Sequence variants of a minibinder designed against ribosomal protein uS3

The target was the KH type-2 domain of small ribosomal subunit protein uS3 from Methanococcus maripaludis.

Target sequence: IDEYFKTKLVRAGYSHIDLKKTPIGTRITVFAEKPGFVIGRKGKMVKELTETLAKEYAVKNPQIEVKQVE

Starting binder sequence: PSRADIVRAITARVIAAIKALDVDTDEPGIQQVMRLTQQATDDYLDETGIKVSDDEWAIIFDRVFARSKRAARAIQAAKANQ

Here is the predicted structure of the unmutated complex.
Amino acid sequence: IDEYFKTKLVRAGYSHIDLKKTPIGTRITVFAEKPGFVIGRKGKMVKELTETLAKEYAVKNPQIEVKQVE
Amino acid sequence: PSRADIVRAITARVIAAIKALDVDTDEPGIQQVMRLTQQATDDYLDETGIKVSDDEWAIIFDRVFARSKRAARAIQAAKANQ
């Protein structure tokens, strides 16, 4: 998963992810310098990332949060 | 106007809209900042005919989001000192 995000989010200044399992799914916190590139216009990028985690990586109910790193 | 001027103008509009919300709401979340940013870029397009690029949109979002986080932290620090 981390290598996928690293490759996909190069322009966002990707740093790392934090995965936490919750009773209802998996919370993925993405740390990047430019959260706007992680989200994308109209949320297109974050929606694509969420879909890929569900379909390609079989992540149950993925919930992506974005935090800006300095 | 230059591309930098366009980015600054739209950024200022989104920040003003967020400040107007501070009275009625907590720190705006990603969805709210995204909505306000999209609205401001659409309004600017309607007024000027100038469309921002995806890169410019992301820059505007990043500036607004960083600004809103800083403001929220200042408010939380003030409350903690009460």

All structures and binding effects described here, however plausible, were computed rather than measured.

The p.Thr41Phe variant's predicted engagement with the target intensified greatly. In binder helix 2, Thr41 had only grazed target Arg41, and Phe41 made no stable target contact. The pose shifted, however: binder Glu27 met target Lys67, binder Gln31 hydrogen-bonded to the backbone of target Val66, and binder Met34 reached target Pro35, while the backbone hydrogen bond from binder Val52 to target Arg41 disappeared. The ring therefore seemed to act indirectly, by reseating the binder. This variant became the current lead.

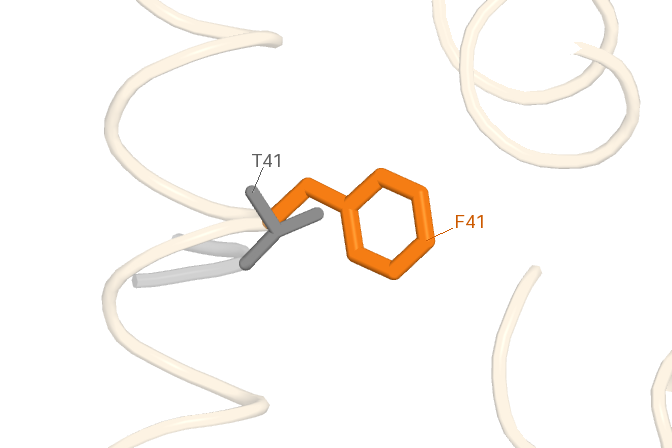
The p.Thr41Phe site, with the old binder superposed on the new pose, the old side chain gray and the new orange; target residues, otherwise blue, were too distant to draw. Each close-up shows one of several predicted models, with close polar atoms joined by dashes; the discussion ignores those that don't recur across predictions.

In short, p.Glu27Asp + p.Met34Ile gave much worse predicted binding. In helix 2, Asp27 lost the glutamate's contact with target Lys67, and Ile34 only brushed target Ile39 and Val66, where methionine had packed against both and Pro35. Both replacements probably lacked reach, although their effects were not separated.

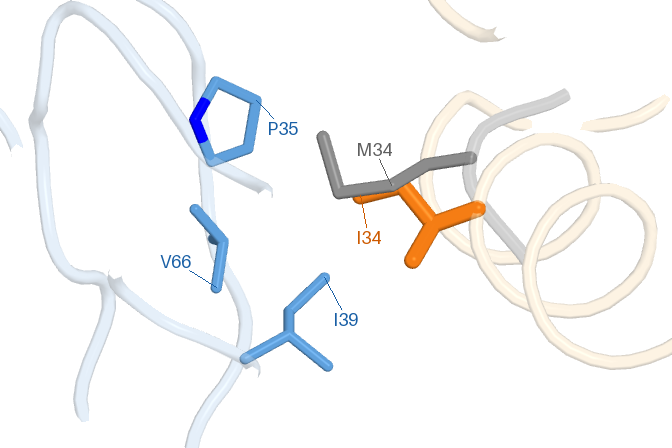
The p.Met34Ile edit with target Pro35, Ile39 and Val66.

Relative to the current lead, p.Ala58Thr was predicted to bind much worse. Like alanine, threonine at this helix 3 position lay against target Gly36 and Phe37, but binder Gln38 lost target Ile39, and binder Asp42 lost its salt bridge to target Arg41 and its hydrogen bond to the backbone of target Lys42. Glycine lets a neighboring helix approach closely, and a branched side chain may have obstructed that approach.

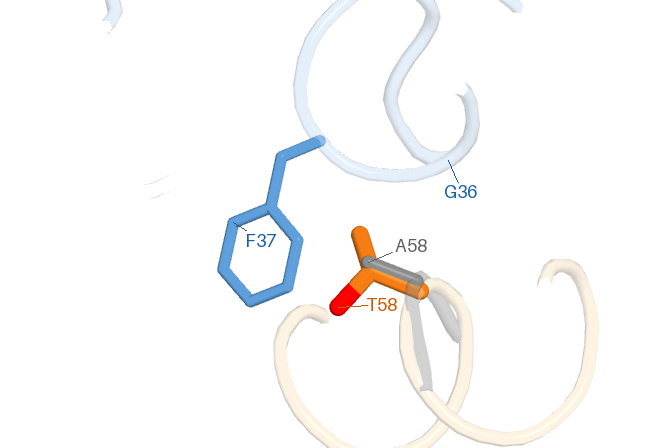
The p.Ala58Thr edit with target Gly36 and Phe37.

The computed result for p.Met34Gln was a setback. Glutamine kept the methionine's contact with target Ile39 but exchanged packing on target Pro35 and Val66 for a hydrogen bond to the Val66 backbone. Binder Gln31 also replaced Glu27 against target Lys67. In this background, the new polar bond apparently did not repay the lost contacts.

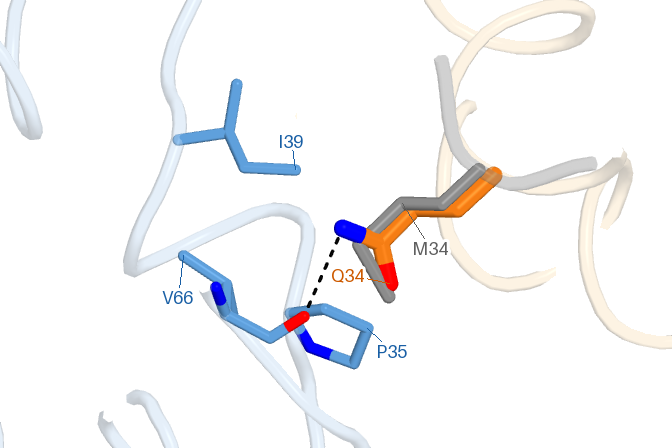
The p.Met34Gln edit with target Pro35, Ile39 and Val66.

The p.Ala17Gly + p.Met34Gln variant was, by prediction, a large setback. Gln34 made the same exchange as before, binder Glu27 again left target Lys67, and binder Phe65 left target Gln68. Position 17, in binder helix 1, had no lasting target contact with either residue. Since p.Met34Gln alone had cost less, glycine probably added to the penalty, perhaps by loosening that helix.

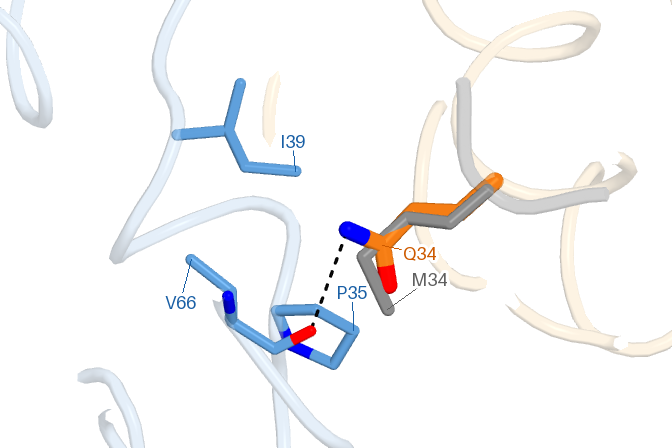
The p.Met34Gln edit of this pair, with target Pro35, Ile39 and Val66.

When p.Trp57Tyr + p.Asp62Met was made, the binder was expected to bind the target worse. In helix 3, the smaller Tyr57 retained target Gly40 and Arg41 but lost Gly36. Met62 kept target Lys34 and added Pro35, yet gave up the aspartate's hydrogen bond to the Gly36 backbone. Binder Ile59 also left target Phe37, and binder Phe61 and Phe65 left target Pro35. Either edit could have disturbed the fit around target Gly36.

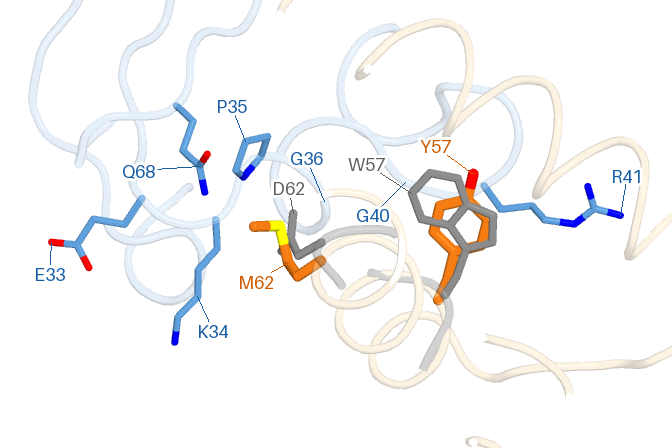
The p.Trp57Tyr + p.Asp62Met edits with target residues including Lys34, Pro35, Gly36, Gly40 and Arg41.

Modelled engagement with the target faded sharply for p.Asp55Lys + p.Lys69His. In helix 3, Asp55 had formed a salt bridge with target Arg11, whereas Lys55 lay against target Phe37. His69 lost the lysine's hydrogen bond to target Gln68, and binder Asp42 and Leu45 lost contacts with target Arg41. Reversing a charge beside an arginine was plausibly unfavorable, but the histidine may have contributed too.

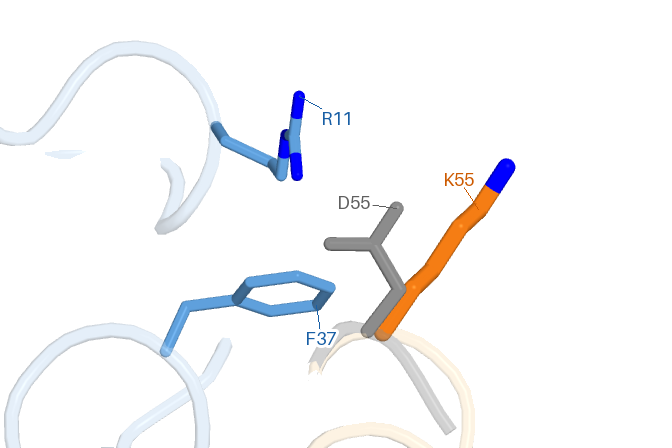
The p.Asp55Lys edit with target Arg11 and Phe37.

In brief, p.Val33Ile + p.Met34Gln gave better predicted binding. Neither valine nor isoleucine at binder position 33 held a target contact, while Gln34 again lay on target Ile39 and bonded to the Val66 backbone. This time binder Glu27 stayed against target Lys67. Comparison with p.Met34Gln alone indicated that Ile33 made the difference, possibly by adjusting how helix 2 sat within the binder; whether it would have helped without Gln34 was not tested. This variant became the current lead, carrying both edits along with Phe41.

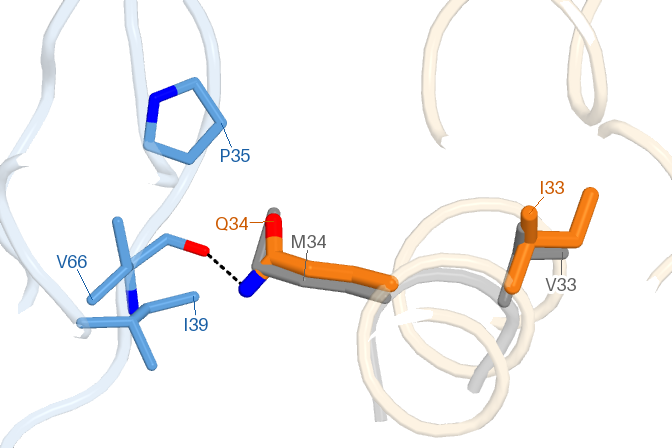
The p.Val33Ile + p.Met34Gln edits with target Pro35, Ile39 and Val66.

Compared with the current lead, p.Phe61Met was predicted to bind far worse. The helix 3 phenylalanine had covered target Pro35, Gly36 and Ile39. The variant could not be placed reliably on the target, so its contacts were unknown, but a flexible methionine may have been a poor substitute for a broad, rigid ring on this nonpolar patch.

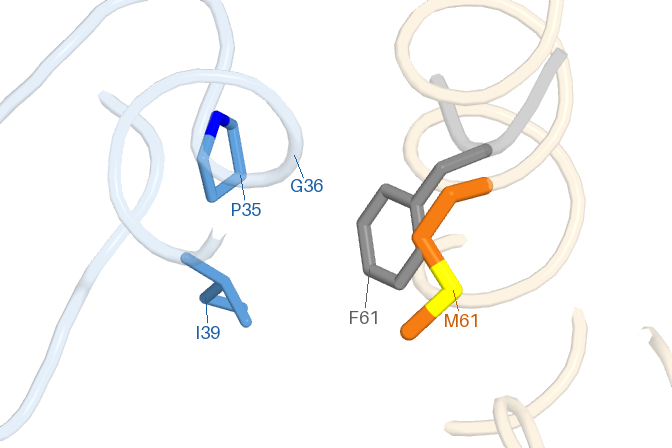
The p.Phe61Met edit with target Pro35, Gly36 and Ile39.

The prediction for p.Ala58Leu amounted to a large setback. Leucine still touched target Gly36 and Phe37, but target Arg41 exchanged binder Leu45 and Asp46 for Val52 and Asp54, and binder Asp54 lost its salt bridge to target Lys44. As with threonine, extra bulk seemed to be accommodated at the expense of contacts elsewhere.

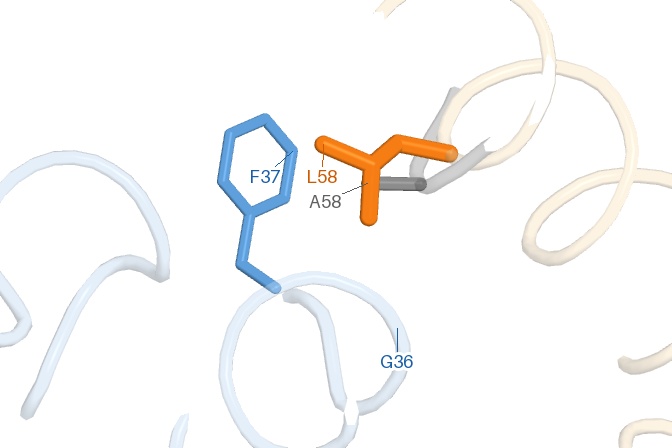
The p.Ala58Leu edit with target Gly36 and Phe37.

The p.Leu45His edit was computed to be a severe setback. Leu45, in helix 2, had rested against target Arg41, and no dependable pose emerged with histidine. Leucine can pack along the aliphatic stem of an arginine, a role that a polar ring may have filled poorly.

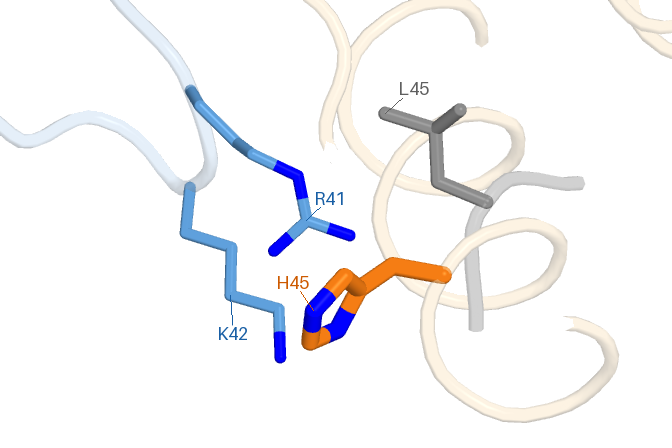
The p.Leu45His edit, superposed on the earlier design's pose, with target Arg41 and Lys42.

With p.Glu27His + p.Ala58Met in place, the binder was expected to bind much worse. His27 lost the contact with target Lys67, while Met58 extended beyond target Gly36 and Phe37 to Gly40. Along helix 2, Gln34 and Asp42 lost their hydrogen bonds to the target backbone, and Gln38 left target Ile39. This resembled the disruption seen with other larger residues at position 58, although the histidine's share was unresolved.

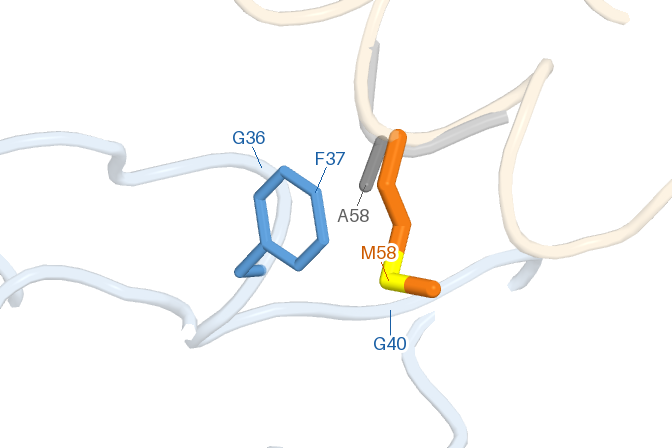
The p.Ala58Met edit with target Gly36, Phe37 and Gly40.

The p.Leu45Trp variant's predicted engagement fell steeply. Its placement was too uncertain to show what replaced the leucine's packing on target Arg41. The indole may have been too large for the site, suggesting that hydrophobicity alone was insufficient.

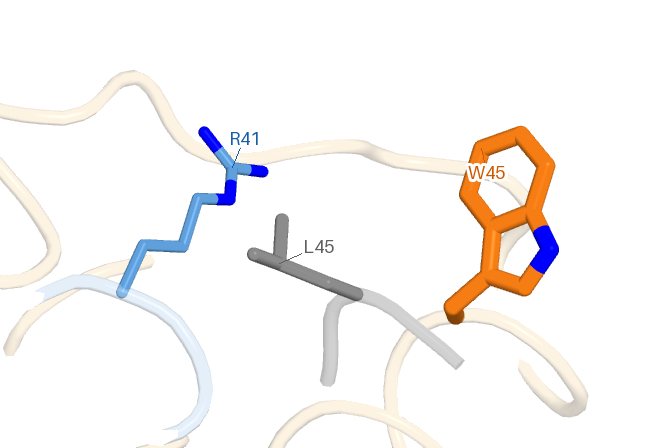
The p.Leu45Trp edit with target Arg41.

Put briefly, p.Ala58Ile + p.Asp62Ile gave far worse modelled binding. No trustworthy pose was obtained. Ile58 might have crowded target Gly36 and Phe37, where alanine had fitted, and the Ile62 side chain could not have reproduced the aspartate's hydrogen bond to the Gly36 backbone. Neither effect was isolated.

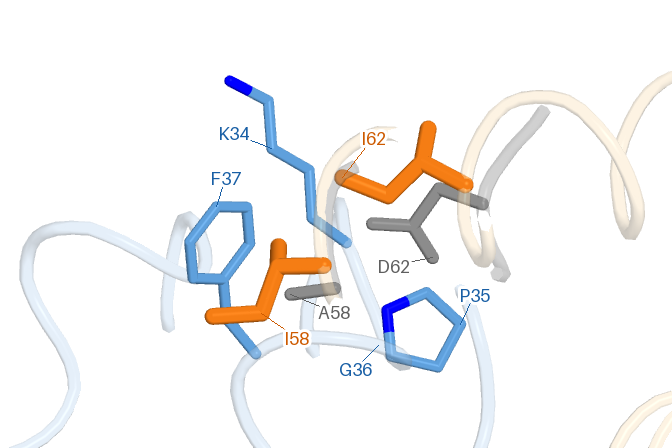
The p.Ala58Ile + p.Asp62Ile edits, superposed on the earlier design's pose, with target Lys34, Pro35, Gly36 and Phe37.

Against the current lead, p.Leu45Lys + p.Ala58Asn was predicted to bind much worse. The pose was uncertain, leaving only chemical inference: lysine put a positive charge where leucine had met target Arg41, and asparagine added polar bulk where alanine had met target Gly36 and Phe37.

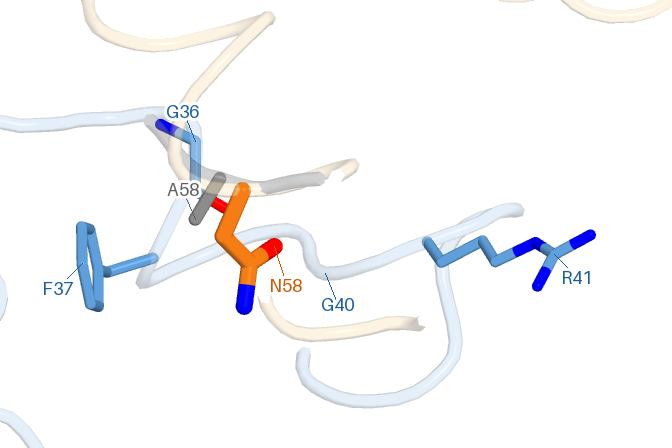
The p.Ala58Asn edit with target Gly36, Phe37, Gly40 and Arg41.

The computed outcome for p.Leu45Phe was a major setback. Like histidine and tryptophan, phenylalanine left the binder without a well-defined placement. Rings of differing size and polarity had thus all fared badly, suggesting that the contact with target Arg41 depended on the shape of leucine.

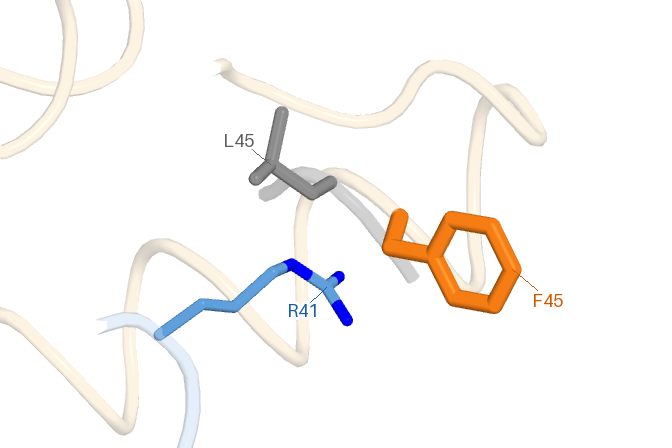
The p.Leu45Phe edit, superposed on the earlier design's pose, with target Arg41.

The p.Glu27Arg + p.Leu45Met variant was predicted to be a large setback. Neither new residue held a target contact, whereas Glu27 had touched target Lys67 and Leu45 target Arg41. Binder Asp46 also lost its salt bridge to that arginine, and binder Gln38 left target Ile39. Repulsion between binder Arg27 and target Lys67, a poorer fit of methionine, or both could have been responsible.

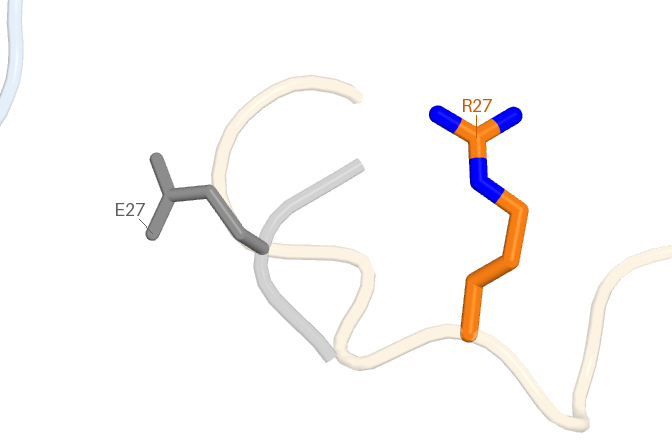
The p.Glu27Arg edit, with the old binder superposed on the new pose and no target residue near enough to draw.

Once p.Asp26Gly + p.Phe65Tyr was introduced, the binder was expected to bind far worse. Loop position 26 had no persistent target contact before or after. In helix 3, Tyr65 kept target Pro35 but lost Gln68. Binder Glu27 also left target Lys67, and target Arg41 again traded binder Leu45 and Asp46 for Val52 and Asp54. A more flexible loop or the added hydroxyl might have caused this; the contacts did not distinguish them.

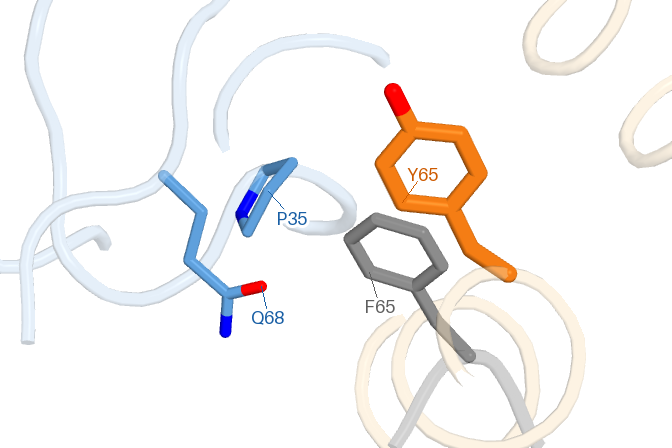
The p.Phe65Tyr edit with target Pro35 and Gln68.

The best design overall was p.Val33Ile + p.Met34Gln + p.Thr41Phe, which had a confidently modelled interface and was predicted to bind far better than the starting binder.

Final binder sequence: PSRADIVRAITARVIAAIKALDVDTDEPGIQQIQRLTQQAFDDYLDETGIKVSDDEWAIIFDRVFARSKRAARAIQAAKANQ

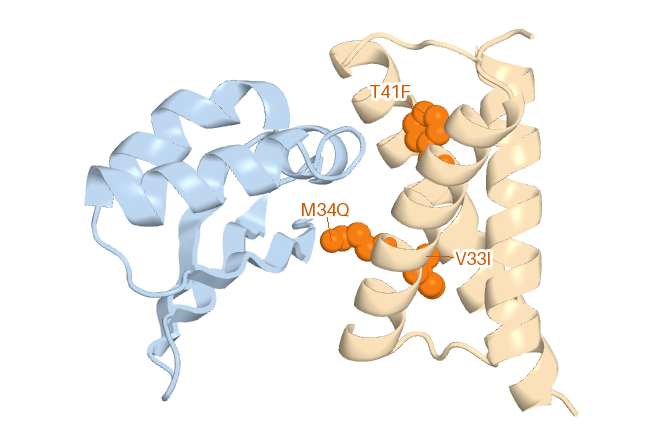
The whole final complex, with the target pale blue, the binder pale orange and the side chains that differ from the start as orange spheres.

Taken together, the predictions favored a close fit of binder helix 3 over target Pro35, Gly36, Phe37 and Ile39, with a small alanine at position 58 and an aromatic phenylalanine at 61. In helix 2 they favored leucine at 45 against target Arg41. Single edits supported these preferences. Paired edits suggested, less firmly, keeping the binder's aromatic Trp57 and Phe65, along with Asp62 for the backbone of target Gly36, Asp55 for target Arg11, Glu27 for target Lys67, and Lys69 for target Gln68 and Glu70. Binder Asp42, Asp46 and Asp54 complemented the target's basic stretch of Arg41, Lys42 and Lys44 but were never edited.

Away from direct contact, the predictions favored binder Phe41 and Ile33, and Gln34 was part of an improvement only alongside Ile33. They disfavored larger residues at 58, rings at 45 and methionine at 61, as well as variants that reversed interface charges or introduced glycine. The backbone hydrogen bond from binder Val52 to target Arg41 returned only in variants predicted to bind far worse, so an added contact was not in itself a sign of a better design.